# Engineering an antibody interface with a BrnT family toxin

The starting design is an antibody Fv whose heavy chain (HC) and light chain (LC) sit across a helical surface and neighbouring loops of a BrnT family toxin from Betaproteobacteria. All structures, and every gain, loss or preservation of binding, are computed rather than measured.

Target: MHFTCDPNKSRANYFKHGIVLEFAQFLDWTKEVVWQDVRYNYNEVRMSGLVPLEGKLYAVVYVLRAESTRIISLRTANKREVKRYEKNQ

Starting design: VH: EVQLQESGTELVKPGASVKISCKASGYTFTRHGMHWVKQRPEQGLEWIGYIDPSDGKTKYNEKFKVKATLTADQSSSTAYMQLNSLTSEDSAVYFCKRPRIDRNDPDYWGQGTTLTVSS VL: DIELTQSPSSLSASLGGKVTITCKASQDVHFLIGWYQHKPGKGPRLLIHYADILEPGIPSRFRGSGSGRDYSFSISNLEGGDIATYYCLQGLPPLTFGGGTKLEIK

Predicted starting complex, target first:
């Protein structure tokens, strides 16, 4: 899977959530729990995923493109999301 | 509060094995990986490897792949590193470290375990 | 793995002076460089994260800068308490460290 992101959004994500978007490529995507985020965006399909690394769980918002995955936001999962992840195991 | 408490100073003979412990408290042990780092005064810090306590998955620096074995015991919230076939080159201070992936995580290190290998 | 080349390996400087340490990565680390101070008998102390952001309680005479593969760390108005070994560390998996810089103050 080829990952992309906007460098300016990556810096904004760091200041907001403390994580660079480029970190997404290191997550264990084979263990993802995912759903489609359906909104007023006629130009793209947004996915919301819960993806672990080294025992810690992350919440990722991304857009699927033909040959890449564009990362929009990345943060540590909250308690509700951890419970949701555990139910889907 | 988060604490990583390592086992105490070890004095061992060449050729022996030693098992260093790192007891975690103040957080959910299975939700954070545990890294091990070697420090020698003139060689600085070297990453040894990590373990994911939730499933026991490990990754090693190639240099340490034969030397070190990482394990974790969820029931005691303790990570272990076994060092085999000890030589004087293994004399060092060994740290366990919980990774800091986002800036909202504090930077947590164990206090260090001094290993001395002497003939 | 991402290699970090830290320079110089040792420094000697005067009280009140300024020193600069560099860290070059083998590939882009996207500002994920931390700078650590290490004194014997203690764990390393994080001074700077994300290349140039000071940790709480760290005086502004410690500074970081850089981007891409090339990063720098400086200490101004050197004090005796700054005698230590300093390390850069990059935060992409797997974690890797520079070789360290031993600072002495005469």
């Amino acid at each position: 899977m080829h990952f992309t992101c906007d460098p300016n959004k990556s810096r904004a994500n760091y200041f907001k959530h403390g994580i660079v978007l480029e970190f997404a490529q290191f997550l264990d995507w084979t263990k993802e729990v995912v759903w489609q985020d359906v909104r007023y965006n006629y130009n793209e399909v947004r996915m919301s995923g819960l993806v672990p690394l080294e025992g810690k769980l992350y919440a990722v918002v991304y857009v699927l493109r033909a040959e890449s995955t564009r990362i929009i936001s990345l943060r540590t999962a909250n308690k509700r999301e951890v419970k949701r992840y555990e139910k889907n195991q | 509060e988060v604490q990583l408490q390592e086992s105490g100073t070890e004095l061992v003979k060449p050729g022996a094995s030693v098992k260093i412990s790192c007891k975690a408290s103040g957080y959910t042990f299975t939700r954070h990986g545990m890294h091990w780092v070697k420090q020698r005064p003139e060689q600085g810090l070297e990453w040894i490897g990590y373990i994911d306590p939730s499933d026991g998955k490990t990754k090693y620096n190639e240099k340490f792949k034969v030397k070190a074995t990482l394990t974790a015991d969820q029931s005691s919230s303790t990570a272990y590193m076994q060092l085999n076939s000890l030589t004087s080159e293994d004399s060092a201070v060994y740290f366990c470290k919980r990774p800091r992936i986002d800036r909202n995580d504090p930077d947590y290190w164990g206090q260090g375990t001094t290993l001395t290998v002497s003939s | 793995d991402i290699e970090l080349t830290q320079s110089p390996s040792s420094l000697s400087a005067s009280l009140g002076g300024k020193v600069t340490i560099t860290c070059k990565a083998s590939q882009d680390v996207h500002f994920l460089i931390g700078w650590y101070q290490h004194k014997p008998g203690k764990g390393p102390r994080l001074l700077i994260h994300y290349a140039d952001i000071l940790e709480p309680g760290i005086p502004s005479r410690f500074r970081g800068s850089g981007s891409g593969r090339d990063y720098s760390f400086s200490i101004s108005n050197l004090e005796g308490g700054d005698i230590a070994t300093y390390y850069c560390l990059q935060g992409l998996p797997p974690l890797t460290f520079g070789g360290g810089t031993k600072l002495e103050i005469k």

Numbering runs sequentially along each chain, not by an antibody scheme. Residues labelled HC or LC belong to the binder, and all others to the target.

The CDR-H1 and CDR-H2 loops gather around target Glu54, Gly55 and Lys56, while CDR-H3 reaches Gly18, Ile19 and Phe23. The light chain covers Arg11, Tyr14 and Val20, with CDR-L3 resting against Phe26. Each trial modifies the current lead, the best design so far, and is compared with it.

## The heavy-chain loops and their light-chain neighbours

Trial 1 combines HC Asp102→Asn with LC Phe31→Leu and is predicted to diminish binding. The aspartate forms a salt bridge with Lys56 and a hydrogen bond with Thr76, and the phenylalanine lies against Arg11. The mutations remove a charge and an aromatic face, but the variant cannot be placed reliably, so its contacts are unknown.

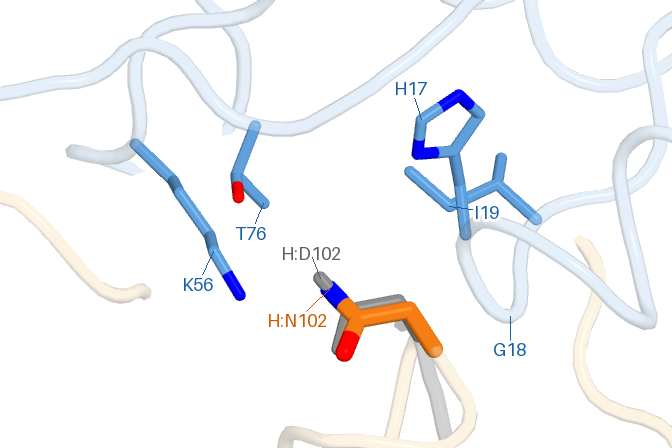
HC Asp102→Asn near target Gly18, Ile19, Lys56 and Thr76, with the old side chain gray, the new one orange and target residues blue. In every panel, a dashed line is a polar contact in that particular model; the text follows the consensus of the predictions, so the two can differ.

Trial 2 makes HC Arg31→Lys and HC Tyr50→Phe, leaving predicted binding about the same. The lysine only grazes the target, giving up a backbone hydrogen bond with Lys56 and a salt bridge with Glu86. Phenylalanine preserves the ring's contact with Glu54. These conservative changes seem tolerable together, but the starting design remains the current lead.

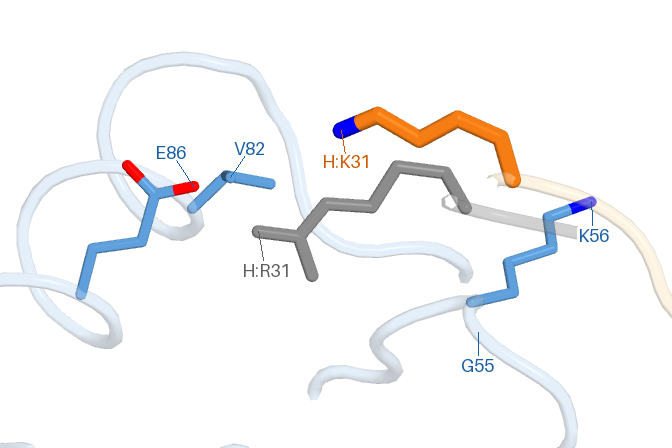
HC Arg31→Lys with target Gly55, Lys56, Val82 and Glu86.

In trial 3, with HC Tyr50→Ser and LC Pro93→Leu, the modelled interface improves. Serine gives up the contact with Glu54. Where proline touched Phe23 and Phe26, leucine lies against Gln25 and Phe26 and hydrogen-bonds to Gln25 through its backbone. Replacing proline frees a backbone NH, which may help. The whole pose also shifts, however, rearranging the CDR-H1 hydrogen bonds and breaking the salt bridge from HC Arg31 to Glu86, so neither mutation can be credited alone. Both are carried forward.

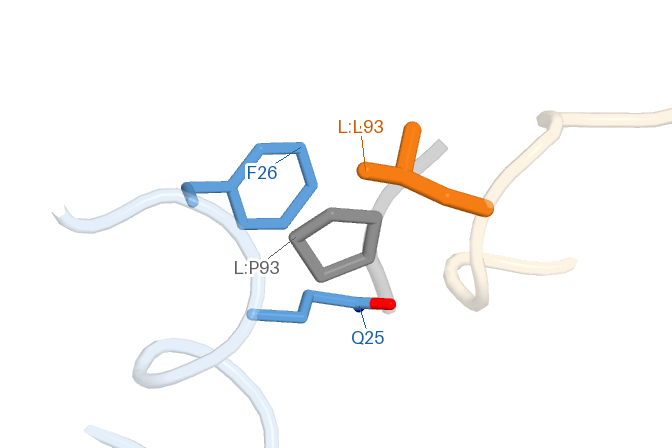
LC Pro93→Leu beside target Gln25 and Phe26, with the old binder overlaid on the new pose.

Trial 4 introduces HC Lys57→Arg, HC Asp102→His and HC Asn104→Asp, which together are expected to enhance affinity. Arginine keeps the salt bridge with Asp28 and exchanges a hydrogen bond to Thr30 for bonds to the backbone of Phe26 and Leu27, a role suited to its broad guanidinium group. It also avoids the lysine's close approach to the like-charged Lys31.

By this stage HC Asp102 merely rests against Gly18 and Ile19. Histidine keeps those contacts and adds a hydrogen bond to the His17 backbone. HC position 104 has no lasting contact before or after. Better backbone recognition plausibly explains the gain, and all three mutations enter the current lead.

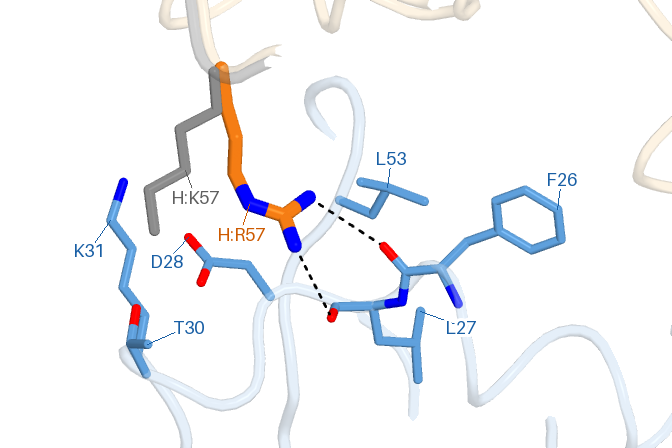
HC Lys57→Arg among target Phe26, Leu27, Asp28, Thr30 and Lys31.

## Around Arg11, Gly18 and Gly55

Trial 5 pairs HC Arg100→Lys with LC Phe31→Asn, and the modelled interface deteriorates sharply. The arginine only brushes Tyr14, and lysine makes no stable contact. Asparagine loses the phenylalanine's contact with Arg11, and the current lead's salt bridge from LC Asp52 to Arg11 disappears too. Disengagement from Arg11 is a likely cause, although HC Arg100 might also support its own loop. Neither mutation is kept.

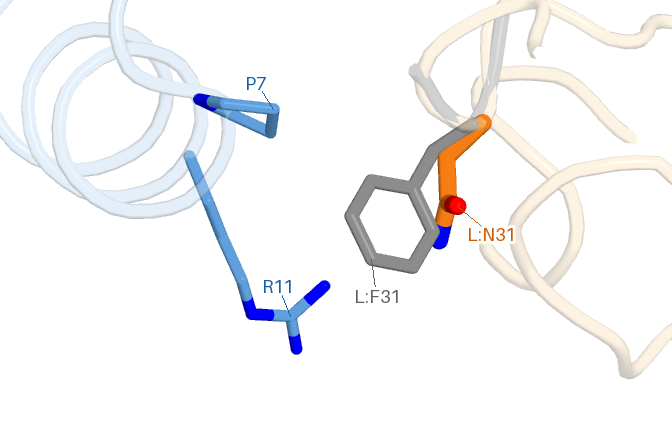
LC Phe31→Asn near target Pro7 and Arg11.

Trial 6, HC Ser54→Arg with HC His102→Asn, is predicted to diminish binding greatly. The small serine hydrogen-bonds to the Gly55 backbone, whereas arginine only skims that residue. Asparagine retains the contact with Ile19 but loses Gly18 and the bond to His17. Each mutation removes a bond to the target backbone, so either could contribute, and the pair is discarded.

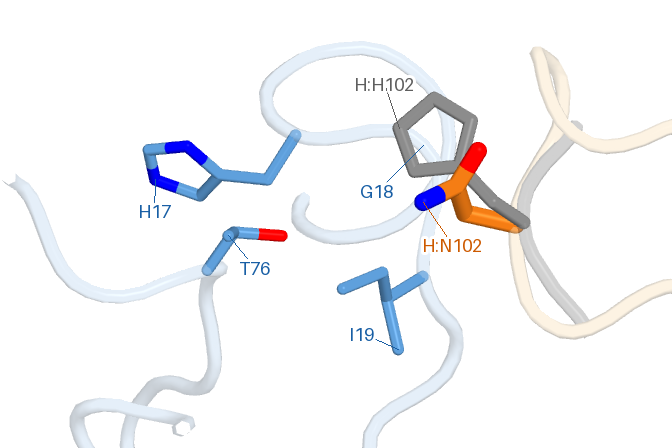
HC His102→Asn with target His17, Gly18, Ile19 and Thr76.

## Between Asp28 and Lys56

In trial 7, HC Arg31→Ser and HC Arg57→Lys are expected to reduce affinity substantially. Serine keeps a backbone hydrogen bond to Lys56 but loses the arginine's packing there and its bond to Gly55. Lysine retains the Asp28 salt bridge without the bonds to Phe26 and Leu27. Preserving charge therefore does not preserve all of arginine's contacts. The current lead stands.

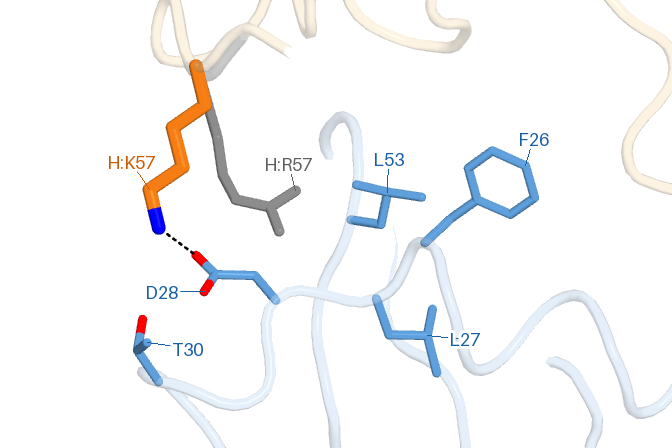
HC Arg57→Lys beside target Phe26, Leu27 and Asp28.

Trial 8 repeats HC Arg31→Ser and HC Arg57→Lys and adds HC His102→Asn; predicted binding again falls far below that of the current lead. The previous losses recur, and asparagine touches only Gly18. HC Asp52 also comes close to the like-charged Glu54. A new contact between LC Phe31 and Pro7 apparently cannot compensate, and the variant is set aside.

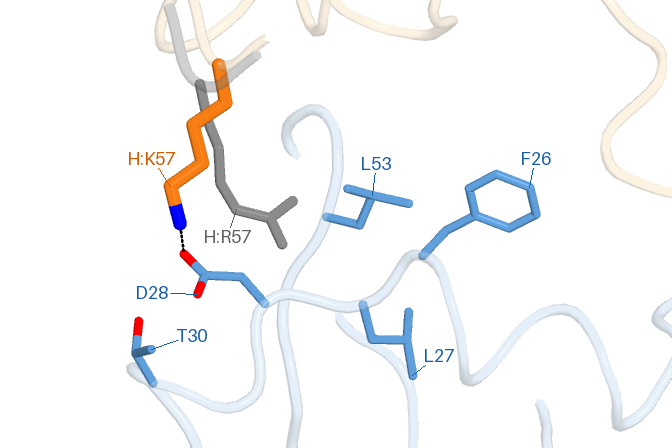
HC Arg57→Lys in trial 8, with target Phe26, Leu27, Asp28, Thr30 and Leu53.

Trial 9 makes HC Ser50→Tyr and HC Pro106→Lys and is predicted to boost binding. Unlike serine, the restored tyrosine reaches the target, laying its ring against Phe26 and hydrogen-bonding to Glu54. HC Ser54 also gains contact with Glu54, while HC Arg57 loses its bond to Leu27. HC position 106 has no persistent contact in either form, though replacing proline could alter the loop. Both mutations join the current lead. Tyrosine's return suggests that its removal in trial 3 need not have been helpful in itself.

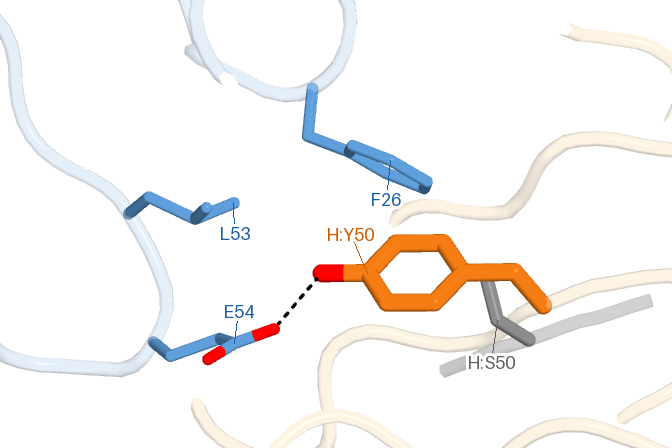
HC Ser50→Tyr with target Phe26, Leu53 and Glu54.

## The helical surface at Arg11 and Glu22

With LC Phe31→Leu and LC Asp52→Pro in trial 10, the modelled interface deteriorates severely. Leucine scarcely reaches Arg11, and proline cannot replace the aspartate's salt bridge to it. Across the interface, HC Arg57 loses its salt bridge with Asp28. As in trial 5, the result suggests that Arg11 needs close partners, and the mutations are dropped.

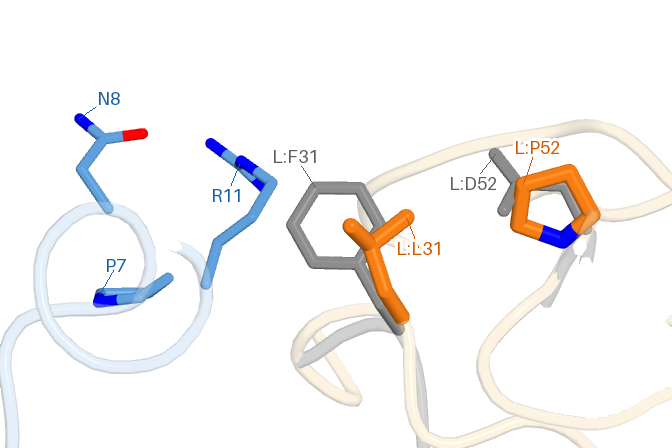
LC Phe31→Leu and LC Asp52→Pro near target Pro7, Asn8 and Arg11.

Trial 11 combines HC Arg57→Thr with LC Leu32→His, and a large reduction in affinity is expected. Histidine keeps leucine's contacts with Val20 and Glu22 and adds a hydrogen bond to Glu22. The short, neutral threonine, however, loses the arginine's hold on Phe26 and Asp28. HC His35, HC Tyr50 and HC Lys59 also come away from Phe26. These losses probably outweigh the new bond, and the current lead is retained.

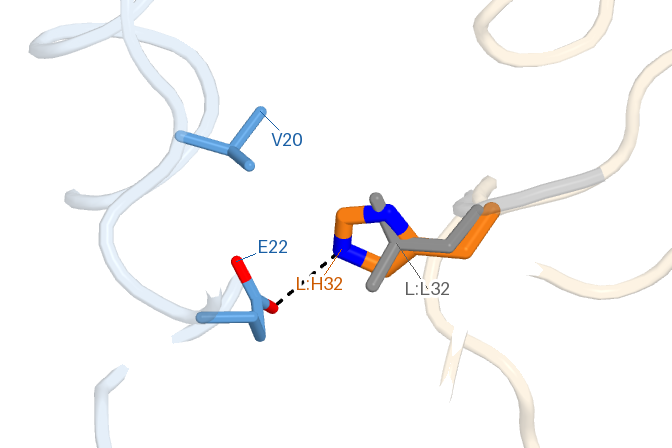
LC Leu32→His beside target Val20 and Glu22.

## Glu54 and the aromatic patches

Trial 12 introduces HC Asp52→Tyr and LC His30→Tyr and is predicted to diminish binding markedly. The heavy-chain tyrosine touches Phe26, Leu53 and Glu54 but lacks the aspartate's bond to the Glu54 backbone. The light-chain tyrosine keeps Pro7 but loses Glu22. Although HC Ser54 gains a bond to Glu54, HC Arg31 and HC Gly33 lose their backbone bonds to Lys56 and Glu54. Added bulk appears to disrupt the polar fit, and neither mutation is adopted.

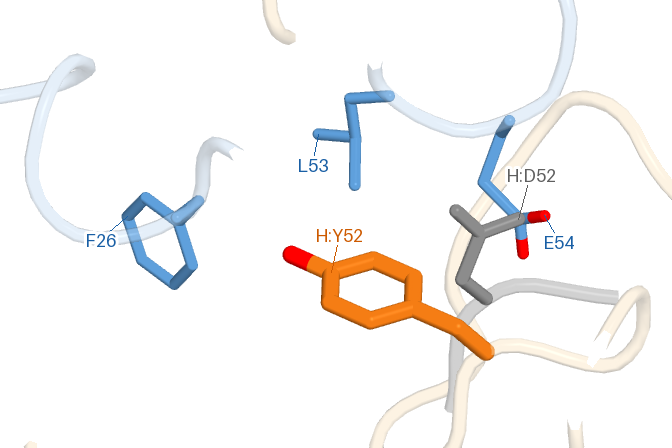
HC Asp52→Tyr with target Phe26, Leu53 and Glu54.

In trial 13, HC Asp52→Asn, HC Ile101→Tyr and LC Gly91→Leu are expected to reduce affinity greatly. Tyrosine extends isoleucine's contact with Phe23 to Phe26, but asparagine loses the bond to the Glu54 backbone and leucine loses glycine's backbone bond to Gln25. The bonds from HC Tyr50 to Glu54 and from HC Arg31 to Lys56 also vanish. Extra aromatic contact again seems a poor exchange for hydrogen bonds, and the current lead stays.

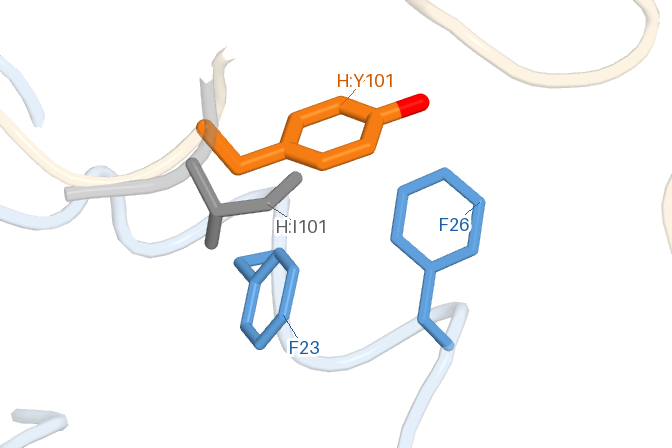
HC Ile101→Tyr beside target Phe23 and Phe26.

Trial 14 brings together HC Arg103→Thr, LC Phe31→Gln and LC Ile53→Phe, and the modelled interface holds roughly level. Threonine loses the bonds to the backbone of Tyr14 and Phe15, yet still touches Tyr14 and keeps the main-chain bond with Gly18. Glutamine stays against Arg11 and adds a hydrogen bond, unlike the leucine and asparagine tried there. LC Phe53 covers Phe15 as well as Tyr14. Gains and losses may cancel, and the variant is not carried forward.

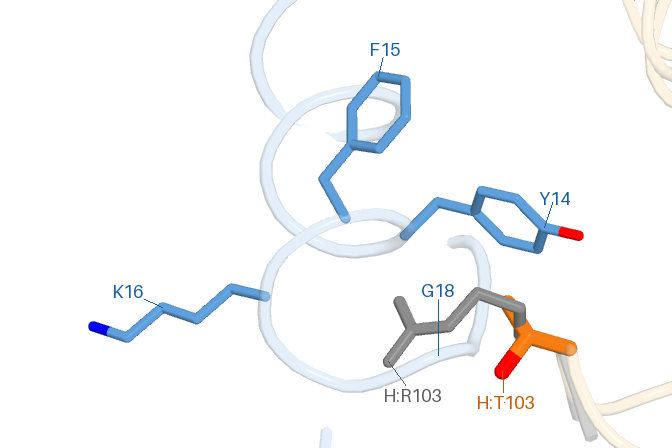
HC Arg103→Thr with target Tyr14, Phe15, Lys16 and Gly18.

## The Gly55 turn and the Phe26 surface

Trial 15 pairs HC Arg31→Glu with LC Leu93→Tyr and is predicted to diminish binding. Glutamate loses the bonds to Gly55 and Lys56, and its charge may be unwelcome near Glu54. Tyrosine makes only glancing contact with Gln25 and Phe26, without leucine's backbone bond. HC Arg57 regains its bond to Leu27, but both mutated sites loosen, and the current lead is unchanged.

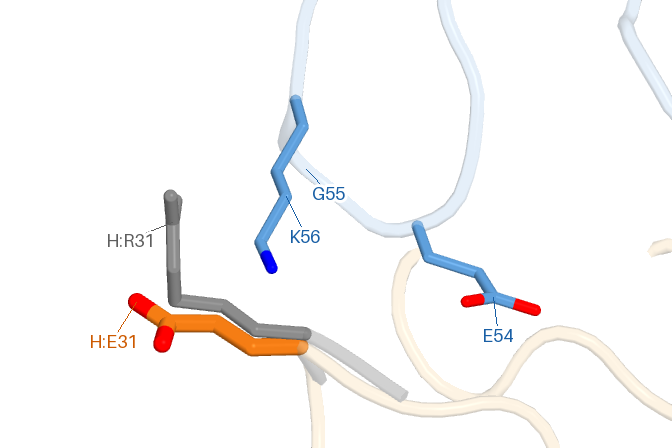
HC Arg31→Glu near target Glu54, Gly55 and Lys56.

Trial 16 makes HC Arg31→Trp, HC Tyr50→Arg and LC Asp52→Ser, and the modelled interface deteriorates steeply. Tryptophan rests on Gly55 without the former hydrogen bonds. HC Arg50 touches Phe26 but loses the bond to Glu54, despite its complementary charge. Serine gives up the Arg11 salt bridge, and LC Phe31 leaves Arg11 as well. With several regions disturbed, no single cause can be assigned, and none of the mutations is kept.

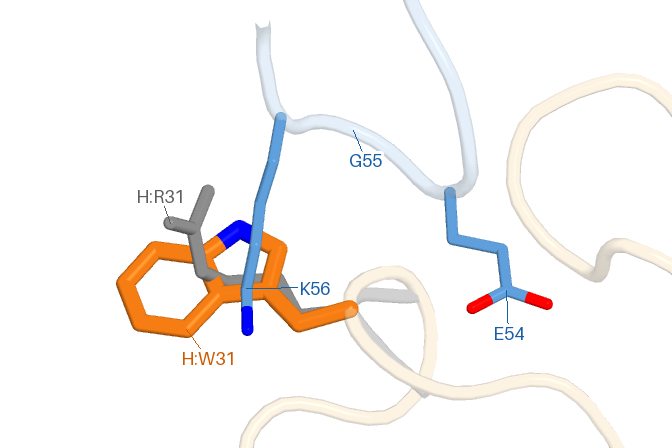
HC Arg31→Trp near target Glu54, Gly55 and Lys56.

In trial 17, LC Asp52→Glu and LC Leu93→Gly are expected to reduce affinity. Glutamate preserves the Arg11 salt bridge, while glycine loses Gln25 and hardly meets Phe26. LC Leu92 gains contact with Phe23 and Phe26, but HC His35 and HC Tyr50 withdraw from Phe26. The missing leucine side chain is the likelier cause, although it is not tested alone. The current lead remains.

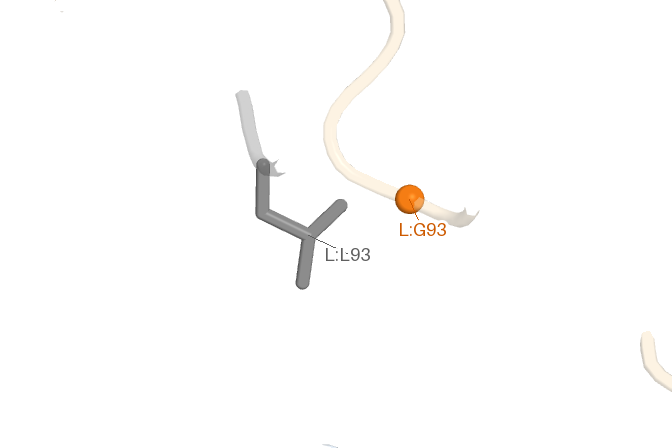
LC Leu93→Gly, with the old binder overlaid on the new pose.

## The interface as a whole

The best design is the one from trial 9, predicted to bind far better than the start, with a confidently modelled interface. It carries HC Lys57→Arg, HC Asp102→His, HC Asn104→Asp, HC Pro106→Lys and LC Pro93→Leu.

Final design: VH: EVQLQESGTELVKPGASVKISCKASGYTFTRHGMHWVKQRPEQGLEWIGYIDPSDGRTKYNEKFKVKATLTADQSSSTAYMQLNSLTSEDSAVYFCKRPRIHRDDKDYWGQGTTLTVSS VL: DIELTQSPSSLSASLGGKVTITCKASQDVHFLIGWYQHKPGKGPRLLIHYADILEPGIPSRFRGSGSGRDYSFSISNLEGGDIATYYCLQGLLPLTFGGGTKLEIK

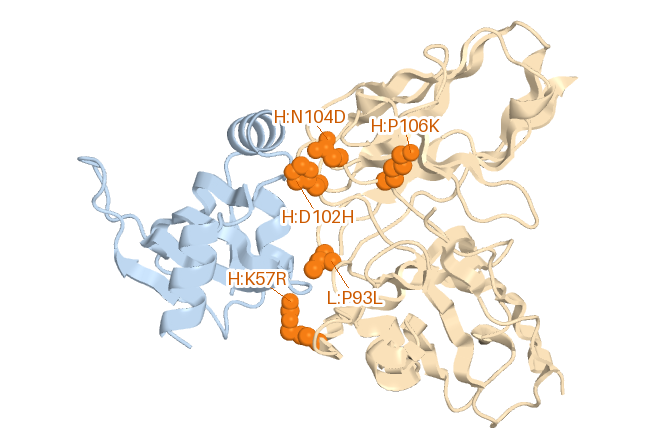
The final complex, with the target pale blue, the binder pale orange and side chains that differ from the start shown as orange spheres.

Because every trial changes several residues, preferences at single positions are inferences. The predictions favor surrounding Phe26 with an aromatic ring at HC 50 and leucine at LC 93, supported by HC His35 and HC Lys59. They also favor side chains that hydrogen-bond to exposed target backbone: arginine at HC 57, which additionally pairs with Asp28, histidine at HC 102, and the compact HC Asp52 and HC Ser54. HC 31 appears to suit a long, basic residue. At Arg11, the favored partners are an acidic residue at LC 52 and a side chain at LC 31 that stays in contact, such as phenylalanine or perhaps glutamine.

The predictions disfavor shortening HC Arg57, placing asparagine at HC 102, crowding Glu54 and Gly55 with bulky replacements, and stripping Arg11 or Phe26 of their partners. On this target, they favor new contacts that leave the surrounding hydrogen bonds largely intact.